Editing a nanobody against holo-[acyl-carrier-protein] synthase

The target is holo-[acyl-carrier-protein] synthase from Deltaproteobacteria bacterium ADurb.BinA179.

Target sequence: MIIGVGIDIVDAGRISALLNKHGERFQQRVFTREEILYCRRMRDPSLHFSARFAAKEAAAKALGTGFSKGIRFIDIEVSHTGGTPKILFHNRARRIADDLGVSTAHVSISHEHLMAVAIVILEKIP

Starting nanobody, numbered sequentially along the chain: EVQLVESGGGLVQAGGSLRLSCVASGITDPNGYYAWYRQPPGNERDWVATIKKSITNYADSVKGRFTVSRDNAKNTLYLQMNSLEPEDTATYYCWDITLDIWGQGTLVTVSS

Computed backbone of the complex, before any changes:
Amino acid sequence: MIIGVGIDIVDAGRISALLNKHGERFQQRVFTREEILYCRRMRDPSLHFSARFAAKEAAAKALGTGFSKGIRFIDIEVSHTGGTPKILFHNRARRIADDLGVSTAHVSISHEHLMAVAIVILEKIP
Amino acid sequence: EVQLVESGGGLVQAGGSLRLSCVASGITDPNGYYAWYRQPPGNERDWVATIKKSITNYADSVKGRFTVSRDNAKNTLYLQMNSLEPEDTATYYCWDITLDIWGQGTLVTVSS
Repeated sequence: MIIGVGIDIVDAGRISALLNKHGERFQQRVFTREEILYCRRMRDPSLHFSARFAAKEAAAKALGTGFSKGIRFIDIEVSHTGGTPKILFHNRARRIADDLGVSTAHVSISHEHLMAVAIVILEKIP
Repeated sequence: EVQLVESGGGLVQAGGSLRLSCVASGITDPNGYYAWYRQPPGNERDWVATIKKSITNYADSVKGRFTVSRDNAKNTLYLQMNSLEPEDTATYYCWDITLDIWGQGTLVTVSS
């Protein structure tokens, strides 16, 4: 049973500006260590940071909270283990997902030069 | 570097109103997430309200009484507090969620 859906589109120029202006602070406050390591391996790191930012926003929308109730960007992780992106919830976001009965979180990401888009679907499997 | 400064706190009688301001200096994200939190004496910080663009969310304890808003031209976040109750007594903090930057707080005391 689908219990939440979220979609978000992010301007890569906006994320690039945040990376340039705030550097390590922005990276370390928004992204997990594993996300930073993954993105920095890529030919265009800012595009991959933008993709993760979109996925975090989409996941927060799918939870029904956005970044309310103490959820931080770093509490929603895009994992790339196994070659496909997956959503991991941590801390307050994990507790809210558990309270909703989320058993599976699906994510799909697409990006081009100027934009990243992500969709997140939350399922409860009986 | 971004700094947040809250103002507008003070002593007010129950049933009264106050408007808090949070002025940001430096480069902010006009599409970012911003929040108000409060710390009652001897307690942890509690979430009050969140805003992104025109989308707002409120804690149940303040719904209908508090309104969060933002003026991007002035880099200022507002919290309009109406029908204040003694339980609203706290230090109020603004938070730039994206950059994880907190202000220093402004004290609100609601007397009966």

Every structure and every verdict on binding here comes from prediction, not measurement.

Problem 1. The parent sequence, meaning the best design so far, is at first the starting nanobody. Are its CDR3 edits T98->F and D100->L positive, negative or null for predicted affinity?

Solution. Strongly negative, most likely. In the parent, T98 rests against the target's F26 and F53, while D100 forms a salt bridge with target R29 and a backbone hydrogen bond to target R25. The variant cannot be placed reliably, so its contacts are unknown. Leucine cannot pair with a charge and phenylalanine may be too bulky, so either could be responsible. Neither is kept.

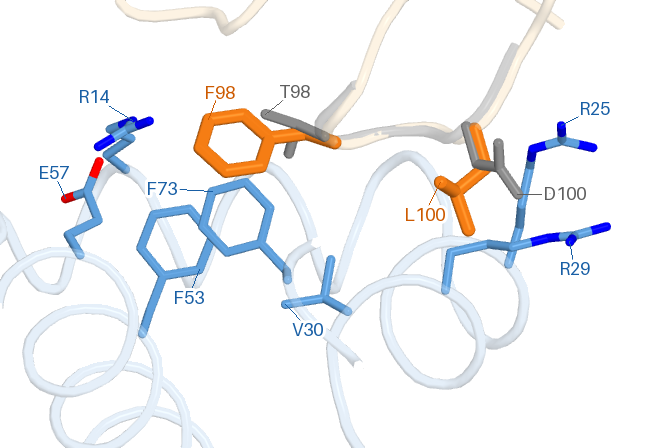
T98->F and D100->L are laid onto the parent's pose near target R25, R29 and F53, with old side chains gray, new ones orange and target residues blue. These views use one predicted model apiece and draw its polar contacts as dashes; the description keeps to bonds found in a majority of the models.

Problem 2. True or false: relative to the parent sequence, D29->L with T98->D would favor binding?

Solution. False; the pair is predicted to disfavor binding greatly, and is dropped. The parent's D29, in CDR1, pairs with the charge of target R14 and touches target L18. No dependable structure emerges for the variant. Plausibly, one edit removes a useful charge while the other puts a charge beside aromatic rings, where shedding water is costly.

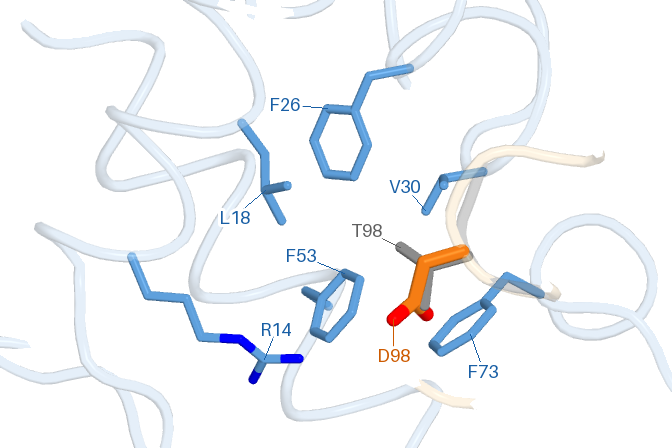
T98->D is laid onto the parent's pose near target F26, F53 and F73.

Problem 3. How does a variant with N57->H and I101->F compare with the parent sequence in affinity?

Solution. It is predicted to outperform the parent. In CDR2, N57 only grazes the target's loop residues T65 and S68, whereas H57 settles against both. In CDR3, F101 lies against target R25 as isoleucine does, and an aromatic face can suit arginine's flat, charged end. Either edit may supply the gain, and both enter the parent sequence.

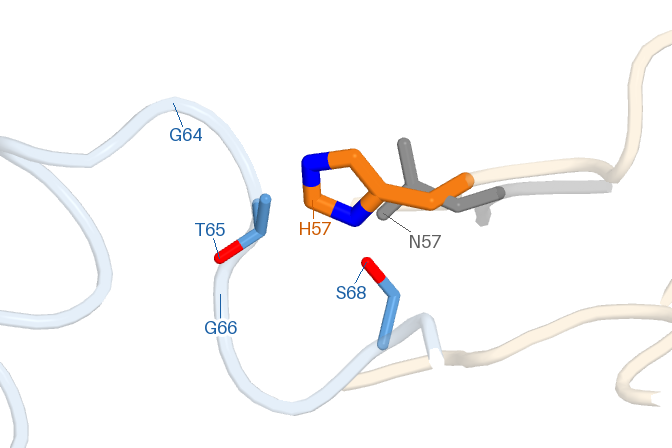
N57->H is shown beside target T65, G66 and S68.

Problem 4. Could D29->Q and W95->A boost binding to the target?

Solution. No, they reduce predicted binding, and the parent stands. Binder Q29 still touches target L18 but gives up the salt bridge to R14. Binder W95 leans on target R72, whereas the small alanine finds no lasting partner. Nearby contacts shift both ways, with binder I97 leaving target F67 and F73 as binder T98 reaches F73. The gains apparently do not repay the losses.

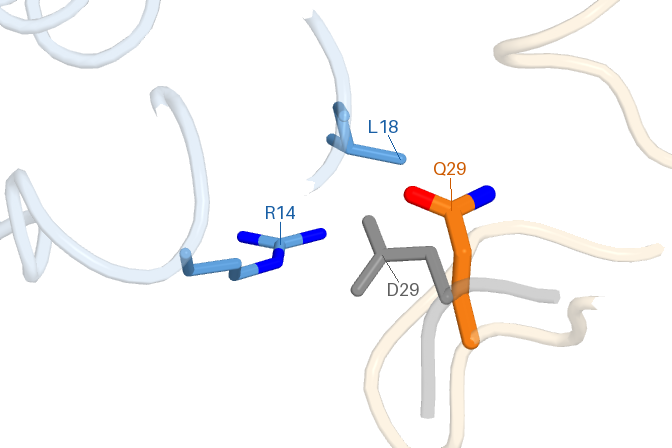
D29->Q is shown with target R14 and L18.

Problem 5. Do Y33->R and F101->I undermine what the parent sequence already does well?

Solution. Yes, severely in the prediction, so both are discarded. The parent's Y33, in CDR1, nestles against target G66, F67 and F73. Arginine keeps only F67 of these, though it gains a salt bridge to target E57. Binder I101 still meets target R25, but binder H57 leaves the target loop. A new charge pair, it seems, need not make up for lost packing.

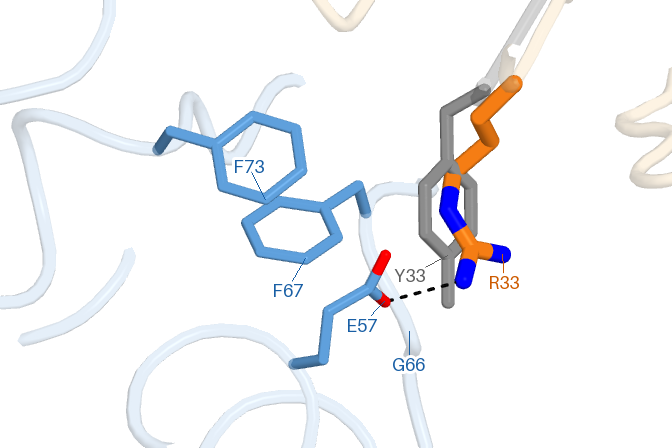
Y33->R is shown among target E57, G66, F67 and F73.

Problem 6. Would you expect H57->L and T98->N to destabilise the complex?

Solution. Yes, the modelled complex is greatly destabilised, and the parent stays. There, binder H57 touches target T65 and S68, and binder T98 touches target F53. The variant's placement is too uncertain to read. Asparagine lacks threonine's methyl group and branched shape, which may suit this hydrophobic spot, but the loss of histidine could matter too.

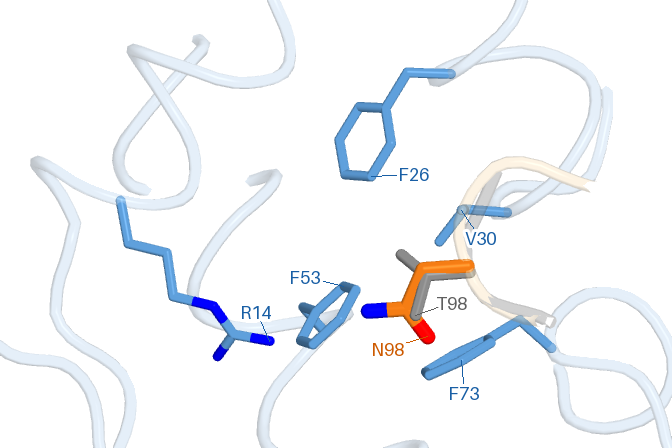
T98->N is shown near target F26, F53 and F73.

Problem 7. Would you rate I97->T with L99->S as positive, negative or null for affinity?

Solution. Strongly negative, by prediction, and neither is kept. In the parent's CDR3, I97 lies against target F67 and F73, while L99 touches target H22 and makes a backbone hydrogen bond to R25. The variant yields no trustworthy arrangement. Smaller, more polar side chains would presumably cover the target's rings poorly.

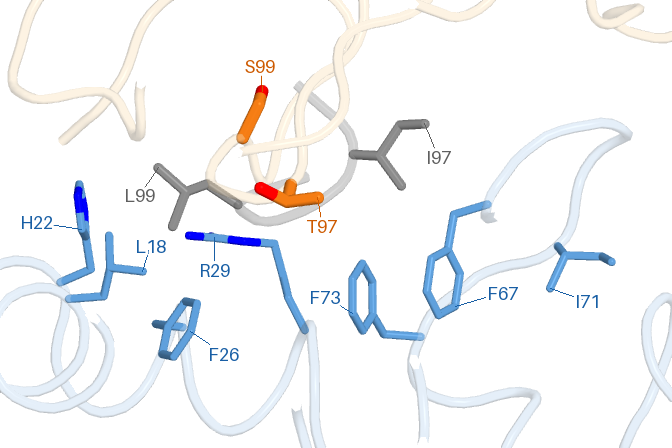
I97->T and L99->S are shown with target H22, F26, F67 and F73.

Problem 8. True or false: the CDR1 edits N31->D and G32->P would favor binding?

Solution. False; predicted binding is about the same, so the parent is retained. Binder D31 keeps asparagine's packing and backbone hydrogen bond with target R14, without adding a salt bridge. Binder G32 only brushes R14, and proline has no stable contact. A bond made through the backbone may explain why this side-chain swap at 31 matters little.

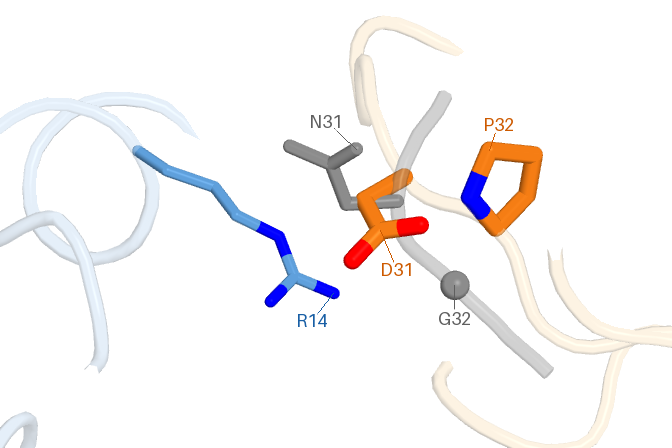
N31->D and G32->P are shown beside target R14.

Problem 9. How does the affinity of an I97->L, F101->L variant compare with that of the parent sequence?

Solution. It is predicted to fall short, and is set aside. Binder L97 holds target F67 but loses F73, and the neighboring binder T98 loses target F53. Binder L101 still rests on target R25. Leucine and isoleucine are equal in size, so branching may matter at 97, although the ring removed at 101 could share the blame.

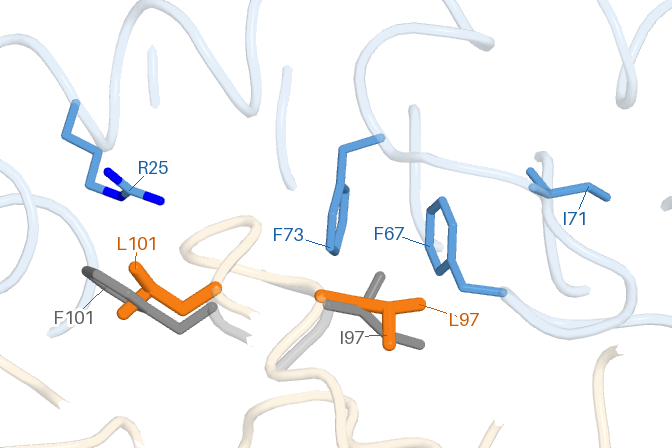
I97->L and F101->L are shown with target R25, F67 and F73.

Problem 10. Could I97->W and L99->V strengthen the nanobody's hold on the target?

Solution. No, computed binding drops sharply, and the parent remains. Its I97 meets target F67 and F73, and its L99 meets target H22, but the variant has no reliable structure to compare. Tryptophan may overfill the space, and valine may reach too little of the target helix. Being hydrophobic is apparently not enough.

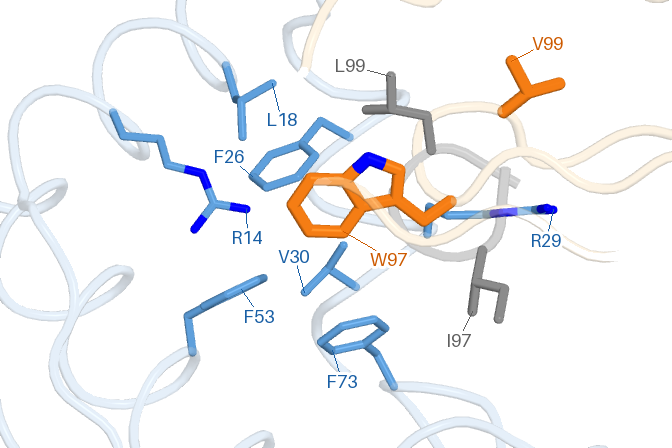
I97->W and L99->V are shown near target L18, F26, F53 and F73.

Problem 11. Do I27->P and D100->N undermine the strengths of the parent sequence?

Solution. Yes, the predicted loss is large, and both are rejected. Binder N100 keeps the backbone hydrogen bond to target R25 and still touches R29, but being neutral it loses the salt bridge. Binder P27 touches target H22, replacing isoleucine's contact with K21 and backbone bond to H22. Binder L99 also loses its bond to R25. The missing charge is a plausible cause, but proline may contribute.

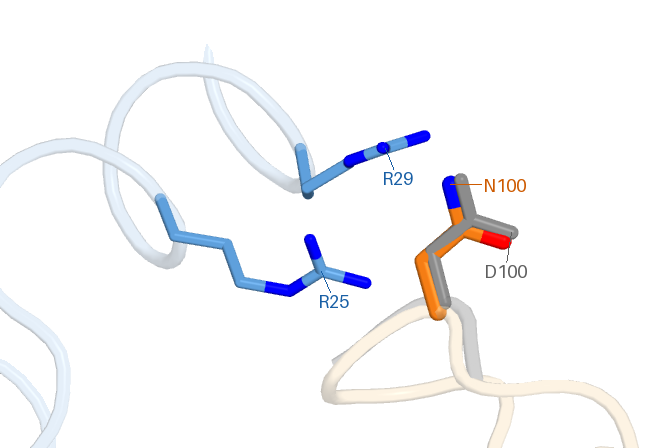
D100->N is shown with target R25 and R29.

Problem 12. Should we expect N31->Y and L99->F to make the complex less stable?

Solution. Yes, far less stable in the prediction, so the parent continues. Binder Y31 preserves the contacts with target R14. Binder F99 spreads across target L18, H22 and F26, but both it and binder D100 lose their backbone hydrogen bonds to target R25. The larger ring may buy its packing by displacing the CDR3 backbone.

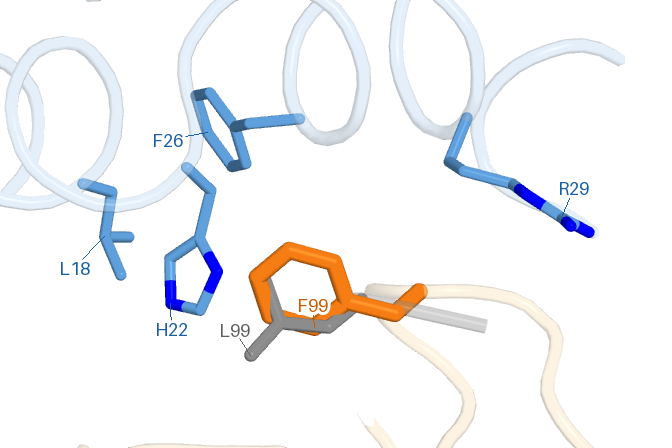
L99->F is shown among target L18, H22, F26 and R29.

Problem 13. Is D29->Y with D100->E positive, negative or null for predicted affinity?

Solution. Strongly negative, most likely, and neither edit goes forward. Binder Y29 lies against target R14 and L18 but cannot form aspartate's salt bridge. Binder E100 retains the contacts with target R25 and R29, salt bridge included. That points toward position 29, yet binder T98 also loses target F53, so the longer glutamate cannot be assumed harmless.

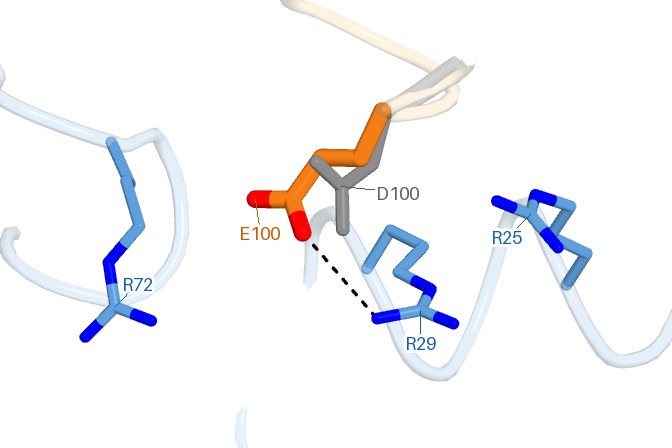
D100->E is shown with target R25, R29 and R72.

Problem 14. True or false: D29->F and F101->Y would favor binding over the parent sequence?

Solution. False; they are expected to disfavor it heavily, and are dropped. Binder F29 keeps no regular contact, giving up target R14 and L18, while binder Y101 stays against target R25. Binder I27, T50 and H57 each lose some packing as well. Losing the acid at 29 again seems costly, though the added hydroxyl at 101 is not tested alone.

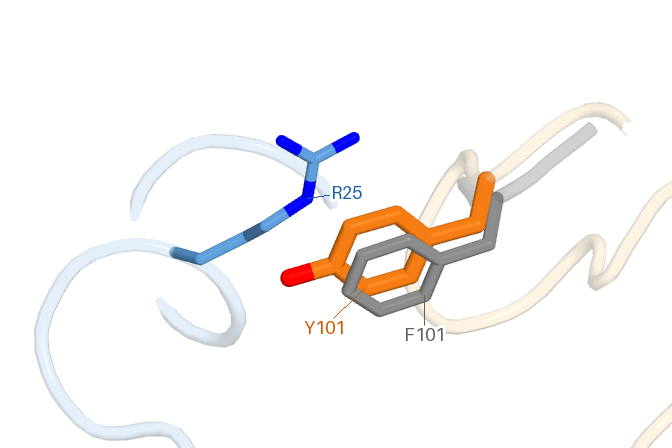
F101->Y is shown beside target R25.

Problem 15. Where does a variant with I27->H and K52->A stand against the parent sequence in affinity?

Solution. It comes out ahead in the prediction and becomes the parent sequence. Binder H27 keeps isoleucine's contact with target K21 and backbone bond to H22. In CDR2, K52 forms a salt bridge with target E57 but also sits near the positive target R14. Alanine does neither, and binder Y33 now hydrogen bonds to E57. Relief of repulsion and this new bond may outweigh the lost bridge, although histidine could also help.

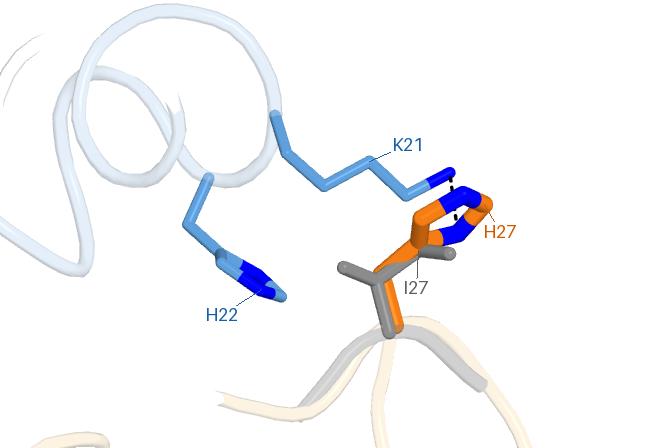
I27->H is shown with target K21 and H22.

Problem 16. Could N31->Q and T50->Y boost affinity for the target?

Solution. Yes, they raise predicted affinity, and both join the parent sequence. Binder Q31 meets target R14 just as asparagine does. In CDR2, T50 touches target S68 and hydrogen bonds to the backbone of F67. Tyrosine does both and also lies against target G66 and F67. This broader coverage of the loop is the likelier source of the gain, even though binder H57 loses a hydrogen bond to the backbone of target T65.

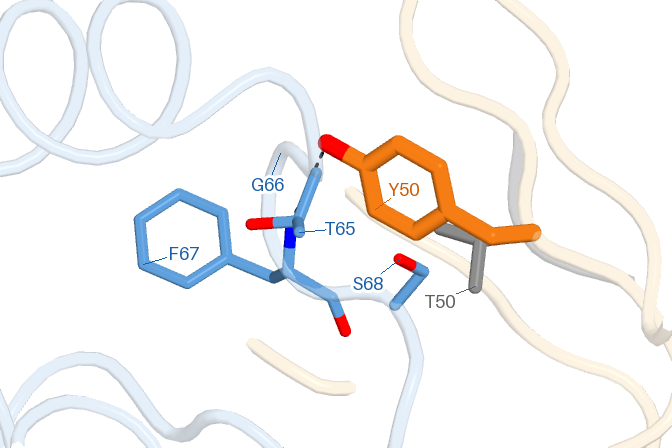
T50->Y is shown along target T65, G66, F67 and S68.

Problem 17. Do Q31->R and D100->A undermine what the parent sequence achieves?

Solution. Yes, predicted binding suffers greatly, and neither is adopted. Binder A100 keeps the backbone bond to target R25 and contact with R29, but the salt bridge disappears, and binder T98 leaves target F26. Binder R31 retains the contacts with target R14, though it adds a like charge. Both edits make the binder more positive, which probably suits this arginine-rich surface poorly.

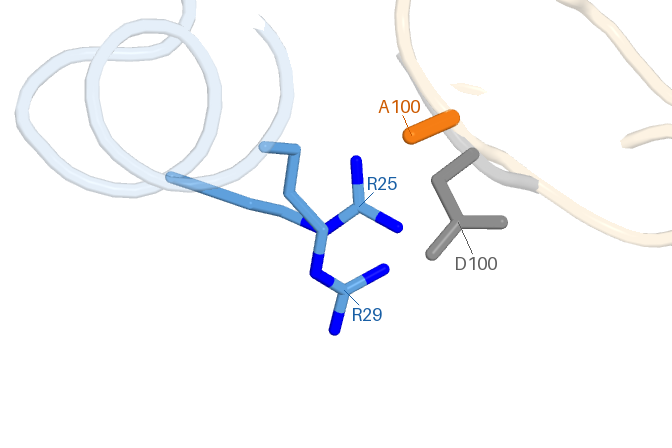
D100->A is shown with target R25 and R29.

Problem 18. Would you expect Y50->T and F101->I to destabilise the complex?

Solution. Yes, the predicted destabilisation is large, and the parent is kept. Binder T50 touches only target S68, losing tyrosine's contacts with G66 and F67 and its hydrogen bond. Binder I101 still meets target R25. This supports a role for tyrosine on the target loop, without separating it from that of the ring at 101.

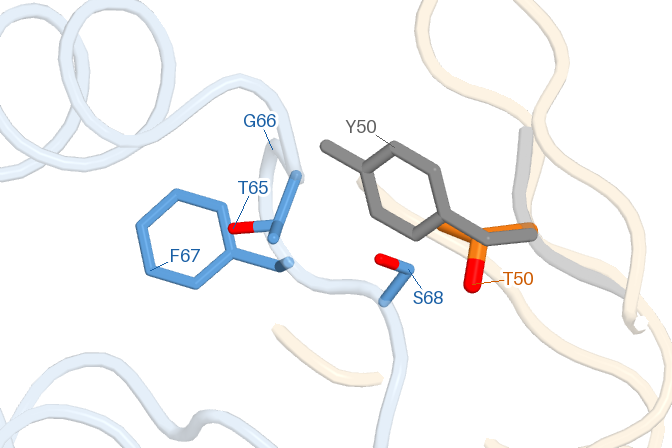
Y50->T is shown along target T65, G66, F67 and S68.

The best design carries I27->H, N31->Q, T50->Y, K52->A, N57->H and I101->F. It is predicted to bind far better than the starting nanobody, and its interface is modelled with confidence.

Final sequence: EVQLVESGGGLVQAGGSLRLSCVASGHTDPQGYYAWYRQPPGNERDWVAYIAKSITHYADSVKGRFTVSRDNAKNTLYLQMNSLEPEDTATYYCWDITLDFWGQGTLVTVSS

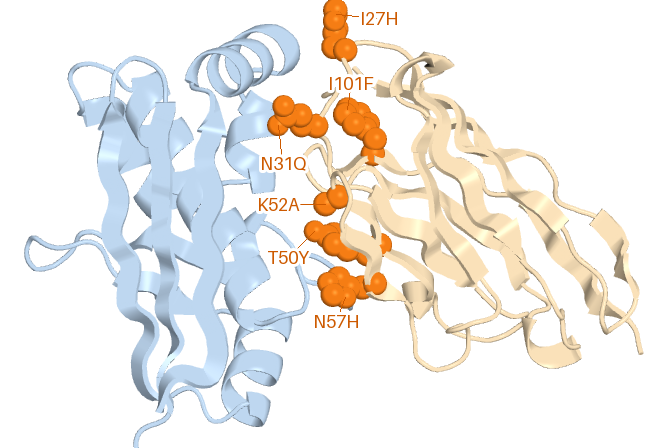
The whole final complex is shown with the target pale blue, the binder pale orange and the side chains that differ from the start as orange spheres.

What, then, does this target want? Because the edits come in pairs, preferences at single positions are inferences. The predictions favor aspartates at binder positions 29 and 100, facing the target's helical R14 and R29. They favor binder Y33, I97, T98 and L99 over the target's aromatic patch of F26, F53, F67 and F73, with CDR3 keeping its backbone hydrogen bonds to target R25.

They also favor rings at binder positions 50 and 57, tyrosine and histidine, along the target loop from T65 to S68, and phenylalanine at 101 against target R25. The unedited framework residues Y37 and W47 hold the target's S68 to G70. Binder position 31 keeps its contacts with every side chain tried, and histidine at 27 does well alongside a small, neutral residue at 52.

The predictions argue against removing either aspartate, adding positive charge near target R14, or changing the size, shape or polarity of binder residues 97 to 99.